Sequence variants of a minibinder against ferredoxin-thioredoxin reductase

The target is the catalytic chain of ferredoxin-thioredoxin reductase, an enzyme that passes electrons from ferredoxin to thioredoxin. The site combines a partly hydrophobic helical surface with neighbouring loops that carry cysteines, aromatic rings and charged side chains.

Target sequence: MRKFSETYAKNTDTYFCADLSITAVVIEGLAKHKDELGAPLCPCRHYEDKKAEVAAAYWNCPCVPMRERKECHCMLFLTPENDFAGDKQEISAEEIRSTTNQYV

Starting sequence of the 81-residue binder: QHHFNYPEIKFYTVIWRKFANPKRPKKLRKQLKYLSRYSDMGEIWLLLFRYKFEGDEEARRELERLLSKFSEESQEFIRSQ

Predicted starting complex, target first:
Amino acid sequence: MRKFSETYAKNTDTYFCADLSITAVVIEGLAKHKDELGAPLCPCRHYEDKKAEVAAAYWNCPCVPMRERKECHCMLFLTPENDFAGDKQEISAEEIRSTTNQYV
Amino acid sequence: QHHFNYPEIKFYTVIWRKFANPKRPKKLRKQLKYLSRYSDMGEIWLLLFRYKFEGDEEARRELERLLSKFSEESQEFIRSQ
Repeated sequence: MRKFSETYAKNTDTYFCADLSITAVVIEGLAKHKDELGAPLCPCRHYEDKKAEVAAAYWNCPCVPMRERKECHCMLFLTPENDFAGDKQEISAEEIRSTTNQYV
Repeated sequence: QHHFNYPEIKFYTVIWRKFANPKRPKKLRKQLKYLSRYSDMGEIWLLLFRYKFEGDEEARRELERLLSKFSEESQEFIRSQ
């Protein structure tokens, strides 16, 4: 999910959060959902039935709000004018690992 | 217990633990207010902030009402933050 997120940010002129720990935890959550459900269902929402949501595809990253309006509810892909946007479109595997291991 | 089995809870826990500063809580408030526009979980964590950092007793009552829809494990974990 790391490389997908970097590529999508660059292709859409969006940026990761100024705080890359948010970026790291969202990428980990997308990877977990891809492994467990077969699709990168948005990790920042509560669902009553994740398999149904995967089948509906609305919240599979890049979700419909992101594709249509550049509106990412996880703060993963932020337009440059967003107050939370950083200046980076890249994050290392080590940055993800160091952040997510802190909360195991 | 592995309360991080729920990615949405881990997302908010990371944000909370990084920015929960009793003396300077404004960054956490701003982030939770933004997220609360988009999900019930964001609203729950903003209510937790209002209770714990602003002493808002009405926020506590509303928090308990919304939490009742979640598992007892999730409720207890969120309350303990």

The binder's first helix lies along target I22, V25 and V26 and reaches the loop from P43 to H46, while its second helix covers target M75 and F84. All structures and mutational effects are inferred from computation, and none is measured. Each variant derives from the parent sequence, meaning the best design up to that point, and all mutations are in the binder.

1. With N5->V and E8->A in place, predicted binding rises. Binder position 5, in the N-terminal loop, gives up a backbone hydrogen bond to target K32. In the first helix, alanine loses the glutamate's hydrogen bond to target H46 but keeps the main-chain bond to P43, suggesting that a small side chain suffices. Neither mutation is tested alone, and both enter the parent sequence.

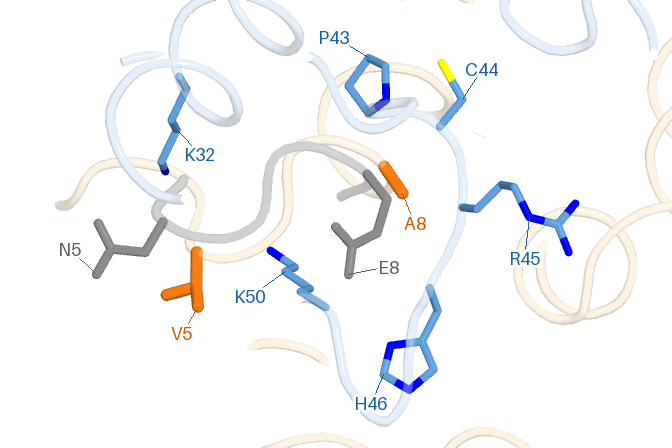
E8->A and N5->V near target K32, P43 and H46, with old side chains gray, new ones orange and target residues blue. The close-ups each come from a single predicted structure, whose polar contacts are dashed; only those that persist from model to model count as bonds in the text.

2. P7->A with F70->I versus the parent sequence: a large predicted advantage to the parent. Binder P7 normally nestles against target G29, H33 and P43, and the loop residue F70 rests on target H46. The variant cannot be placed reliably on the target, so loss of this packing is only a possible cause.

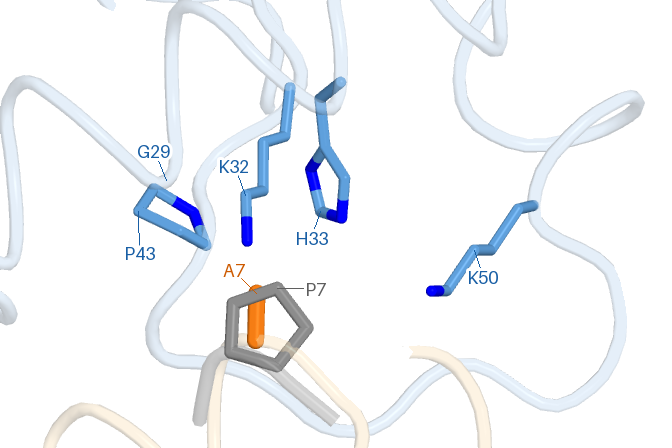
P7->A beside target G29, H33 and P43.

3. Y6->R and K10->M, compared with the parent sequence, produce about equivalent predicted binding. Position 6 makes no lasting contact in either form. Methionine at 10 still touches target Y103 but loses V25 and the salt bridge to E28, which suggests that this charge pair is dispensable. The parent sequence stands.

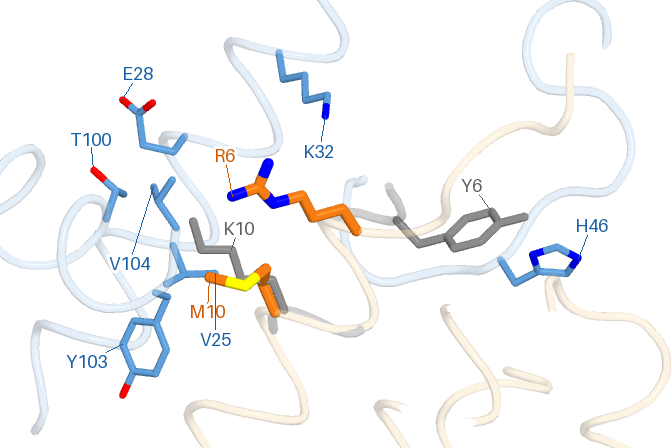
K10->M and Y6->R with target V25, E28 and Y103.

4. The variant carrying Q1->R, A8->E, K10->R and K27->M is predicted to be the weaker binder. Binder E8 regains its hydrogen bond to target H46, and R10 bonds to the target backbone at T100 and Y103. However, M27 largely gives up the lysine's packing against target D83 and F84, and the first helix sheds some hydrophobic contact. The added hydrogen bonds apparently do not compensate.

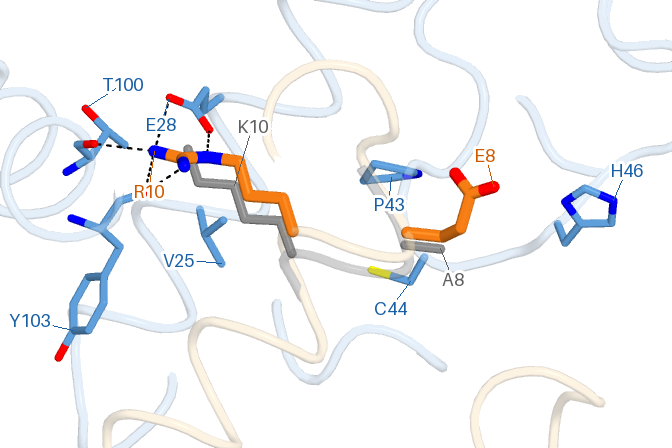
K10->R and A8->E with target E28, H46, T100 and Y103.

5. F19->Y and Q31->I are evaluated together, and this variant is predicted to bind more strongly than the parent sequence. Binder position 19 trades contact with target F84 for a hydrogen bond to target D19, a natural partner for a tyrosine hydroxyl. In the second helix, isoleucine offers target F84 a wholly nonpolar surface in place of an amide. Either could explain the gain, and both are carried forward.

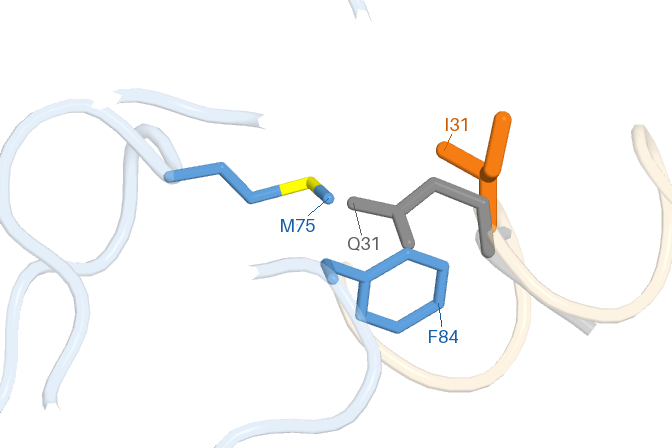
Q31->I beside target M75 and F84, with the old binder laid onto the new pose.

6. As a result of R17->I and K18->Q, much predicted affinity is lost. Isoleucine still lies against target Y103 but cannot reproduce the arginine's hydrogen bond to its backbone. Glutamine keeps a hydrogen bond to target S21 but forfeits the salt bridge to D19. This end of the first helix probably benefits from long, positively charged donors.

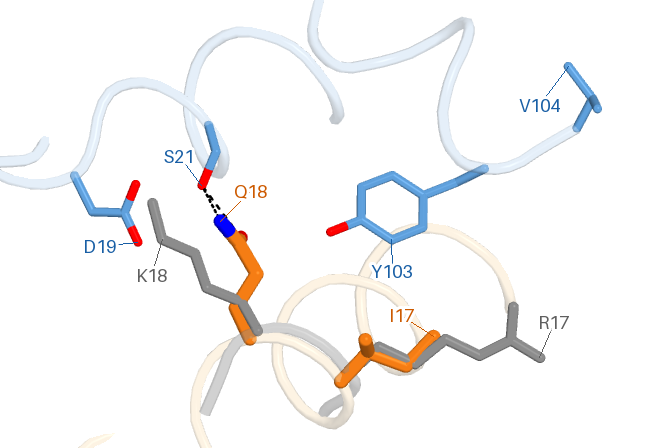
K18->Q and R17->I facing target D19, S21 and Y103.

7. With Y6->P and I78->L in place, predicted binding falls sharply. Neither position, in the first and fifth helices respectively, is in sustained contact with the target, so direct contacts do not explain the result. Elsewhere, binder R17 loses its bond to target Y103 and binder K10 approaches the like charge of target K32, hinting at a shifted fit.

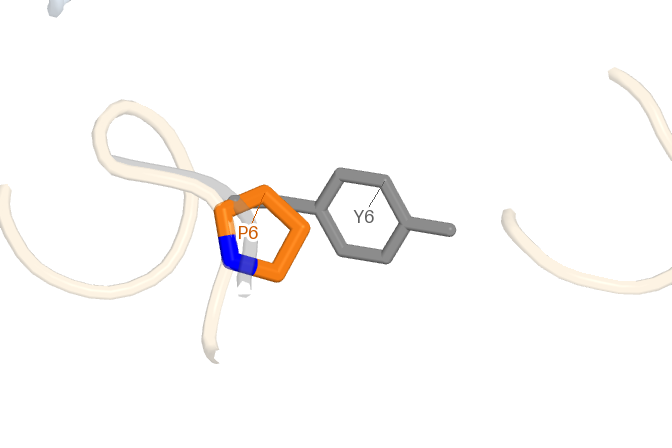
Y6->P, with no target residue near enough to be drawn.

8. V14->Y, R17->K, Y38->Q and F70->I versus the parent sequence: predicted binding strongly favors the parent. The bulky Y14 reaches target S21 and T99, but K17 loses hold of target Y103. In the second helix, Q38 no longer meets target E71, and its backbone hydrogen bond moves from target R45 to H73. I70 stays against target H46. The loss cannot be assigned to any one mutation.

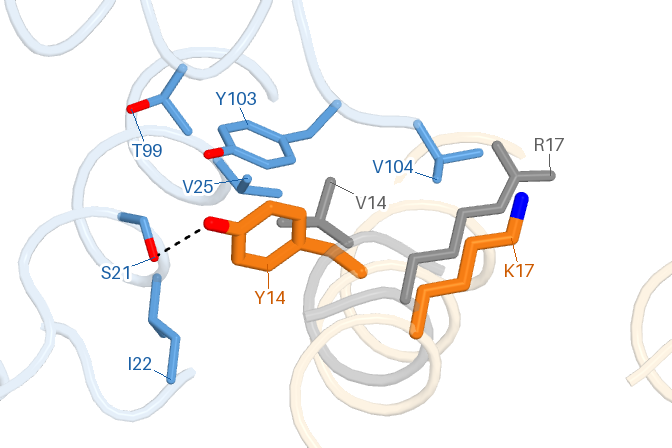
V14->Y and R17->K near target S21, V25, T99 and Y103.

9. P7->Y and S39->Y produce far looser predicted binding than the parent sequence. Y7 leaves target H33 and P43 for E28 and K32, perhaps because its ring cannot fit where proline sits. Loop position 39 loses its glancing contact with target C44 and R45. A new salt bridge from binder D40 to target R45 does not rescue the variant.

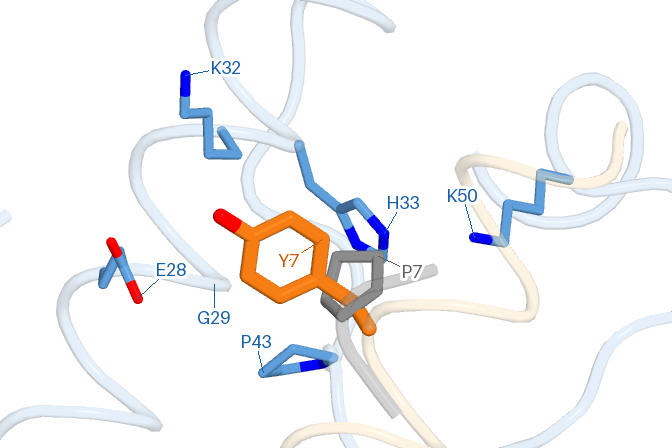
P7->Y among target E28, G29, K32, H33 and P43.

10. Built from the parent sequence, the R17->K and K18->Y variant is predicted to be much the weaker binder. Lysine at 17 preserves the charge but not the hydrogen bond to target Y103. Tyrosine at 18 bonds to target S21 but cannot form a salt bridge with D19. The same two polar links disappear in variant 6, strengthening the inference that at least one matters.

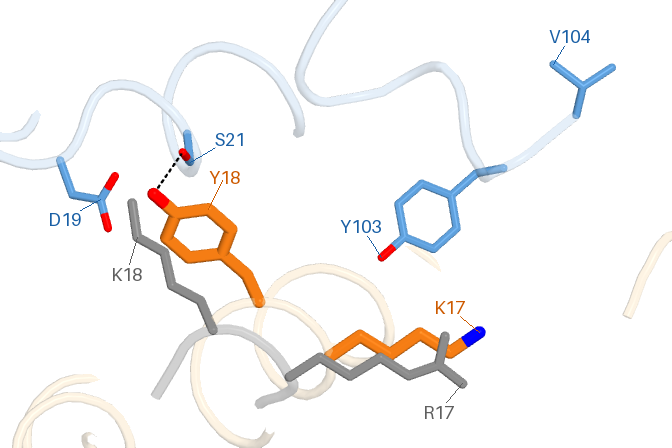
K18->Y and R17->K opposite target D19, S21 and Y103.

11. P7->I and Y38->H are evaluated next, and the variant is expected to bind far more weakly than the parent sequence. Histidine retains the tyrosine's contacts and adds a hydrogen bond to target H73. Isoleucine keeps target H33 and P43 but loses G29. Every replacement of P7 accompanies a large drop, which points to a need for its compact ring, although each comes with a second mutation.

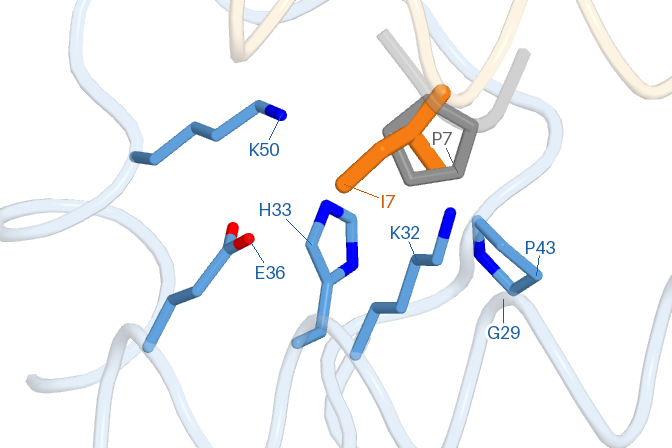
P7->I next to target G29, H33 and P43.

12. As a result of H2->A and I31->W, predicted affinity is essentially neither gained nor lost. Position 2 stays clear of the target. Tryptophan extends the contact at 31 from target F84 to C17, I22 and M75, while binder R17 and K18 loosen their hold on target Y103. These changes may cancel, and the parent sequence is retained.

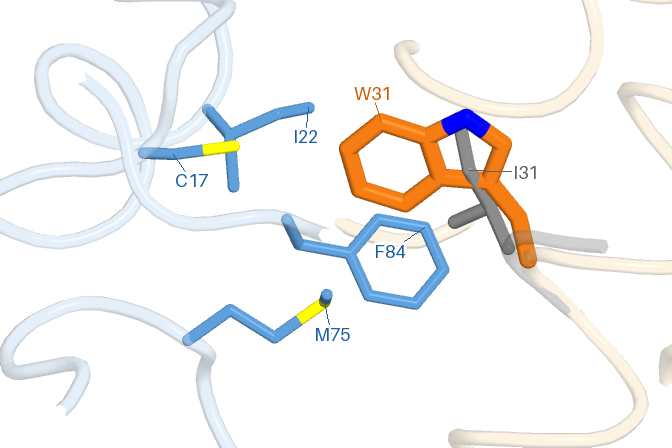
I31->W among target C17, I22, M75 and F84.

13. With K18->M and S39->R in place, modelled binding drops steeply. Methionine resembles an uncharged lysine and touches target S21, but it loses both the hydrogen bond there and the salt bridge to D19. R39 finds no regular partner. The result again suggests a role for charge at 18, though a cost from replacing S39 cannot be excluded.

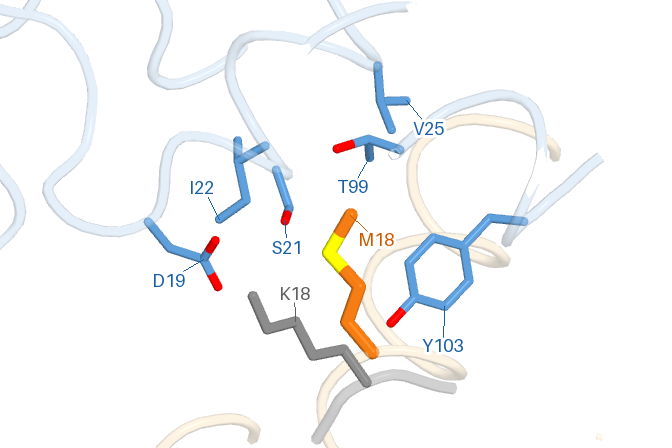
K18->M near target D19, S21 and Y103.

14. H2->W with F4->Y versus the parent sequence: a wide predicted margin for the parent. In the N-terminal loop, W2 does not engage the target, while Y4 keeps target V104 and gains a backbone hydrogen bond to K32. These local contacts do not account for the drop, although the first helix also loses links to target V25, R45 and Y103.

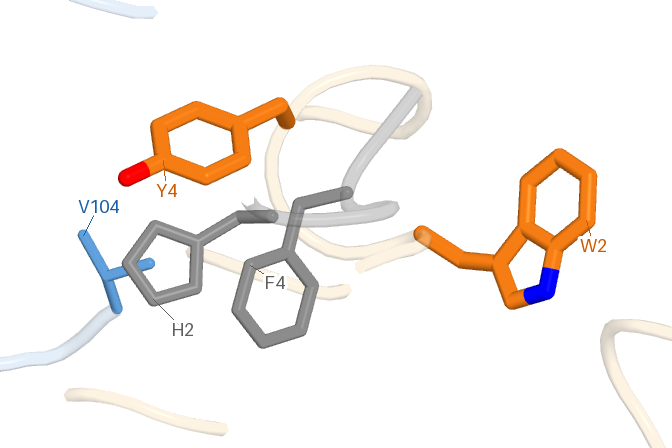
F4->Y and H2->W with target V104.

15. H2->F and I15->F, compared with the parent sequence, produce much looser computed binding. Position 2 again has no steady partner. Phenylalanine at 15 keeps target I22 and adds M75, yet binder P7, K10 and F11 lose contact with target G29, E28 and V25, respectively. The larger ring may be levering the first helix out of position.

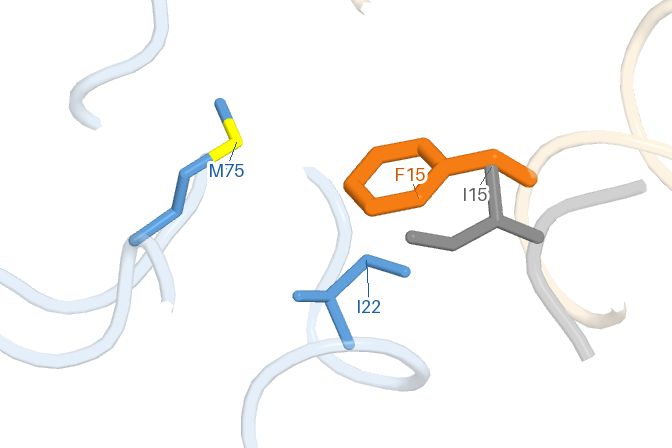
I15->F against target I22 and M75.

16. The Y19->F and I31->F variant is predicted to be by far the weaker binder. Removing the hydroxyl at 19 abolishes its hydrogen bond to target D19, while F31 spreads over target I22, M75 and F84. Because variant 12 tolerates an even larger ring at 31, the missing hydroxyl is the likelier cause, though it is not isolated.

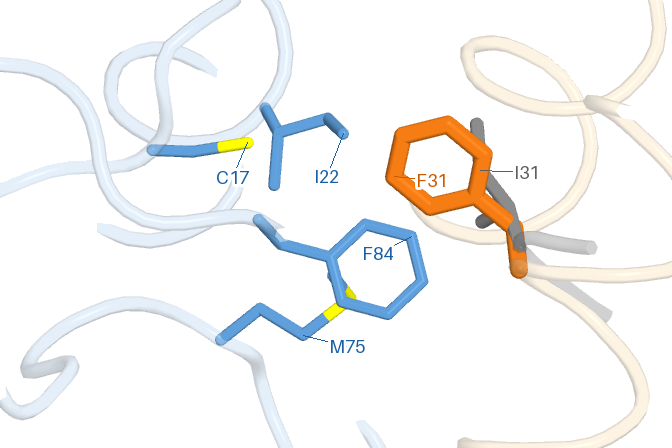
I31->F with target C17, I22, M75 and F84.

17. H3->S, V5->N, Y6->P and D40->E are evaluated together, and the variant is predicted to bind more strongly than the parent sequence. Where valine only grazes target K32, asparagine forms hydrogen bonds to target H33 and K50 and to the backbone of P43 and R45. S3 and E40 brush target H46, P6 brushes target K50, and binder H2 gains a bond to target E48. N5 lacks this network in the starting design, and P6 accompanies a loss in variant 7, so the benefit probably depends on the combination reshaping the N-terminal segment. All four mutations are carried forward.

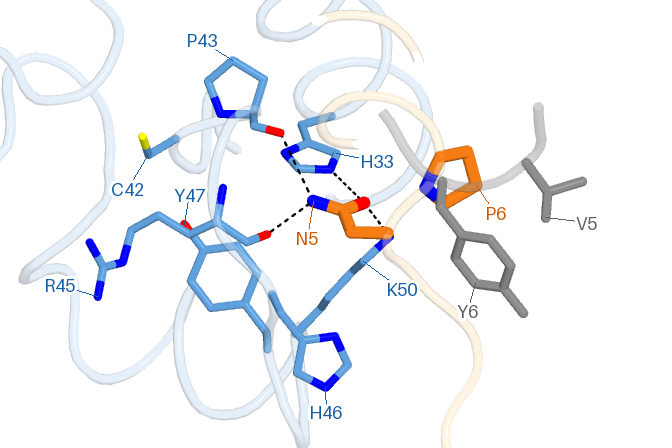
V5->N and Y6->P near target H33, P43, R45 and K50, with the old binder laid onto the new pose.

18. As a result of Y12->M, R17->P, K18->R and F70->Y, a great deal of predicted affinity is lost. R18 preserves the polar links to target D19 and S21, Y70 remains on target H46, and M12 gives up only a faint contact with target C44. Proline at 17 loses target Y103 and, lacking a backbone NH, may distort the first helix, making it the most plausible cause.

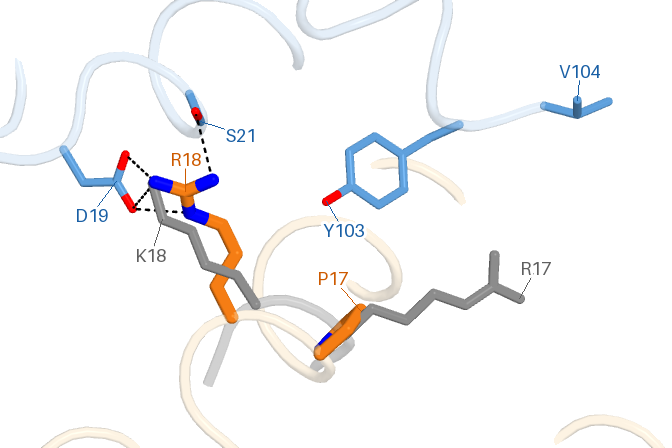
K18->R and R17->P beside target D19, S21 and Y103.

The best design overall is variant 17, which has a confidently modelled interface and is predicted to bind far better than the start. Its net mutations are H3->S, Y6->P, E8->A, F19->Y, Q31->I and D40->E, with position 5 restored to asparagine.

Final sequence: QHSFNPPAIKFYTVIWRKYANPKRPKKLRKILKYLSRYSEMGEIWLLLFRYKFEGDEEARRELERLLSKFSEESQEFIRSQ

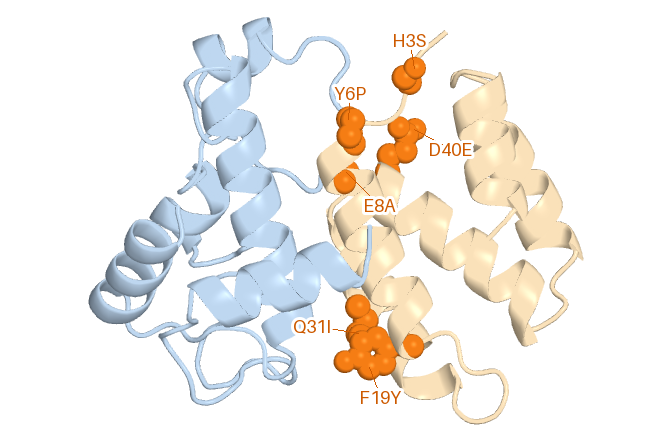
The final complex, with the target pale blue, the binder pale orange and side chains that differ from the start as orange spheres.

Because the mutations come in groups, preferences at single positions remain inferences. The predictions favor a closely fitted first helix, with proline at 7 against target G29, H33 and P43, and a small residue at 8 whose backbone bonds to target P43. Nonpolar side chains at binder 11, 14 and 15 cover target I22, V25 and V26. Polar anchors flank this patch. At one end, binder N5, given suitable neighbours, bonds into the target loop. At the other, a positive charge at 18 and a tyrosine at 19 meet target D19, while binder R17 lies on target Y103. In the second helix, the favored design sets hydrophobic residues at 31, 34 and 35 over the target's M75 and F84 patch, and tyrosine at 38 against target E71 and H73.

The predictions disfavor variants that replace binder P7 or R17, neutralize K18, remove the hydroxyl of Y19, or put aromatic rings at 14 or 15. Extra contact from a larger side chain brings no predicted gain here when the first helix loses some of its existing hold on the target.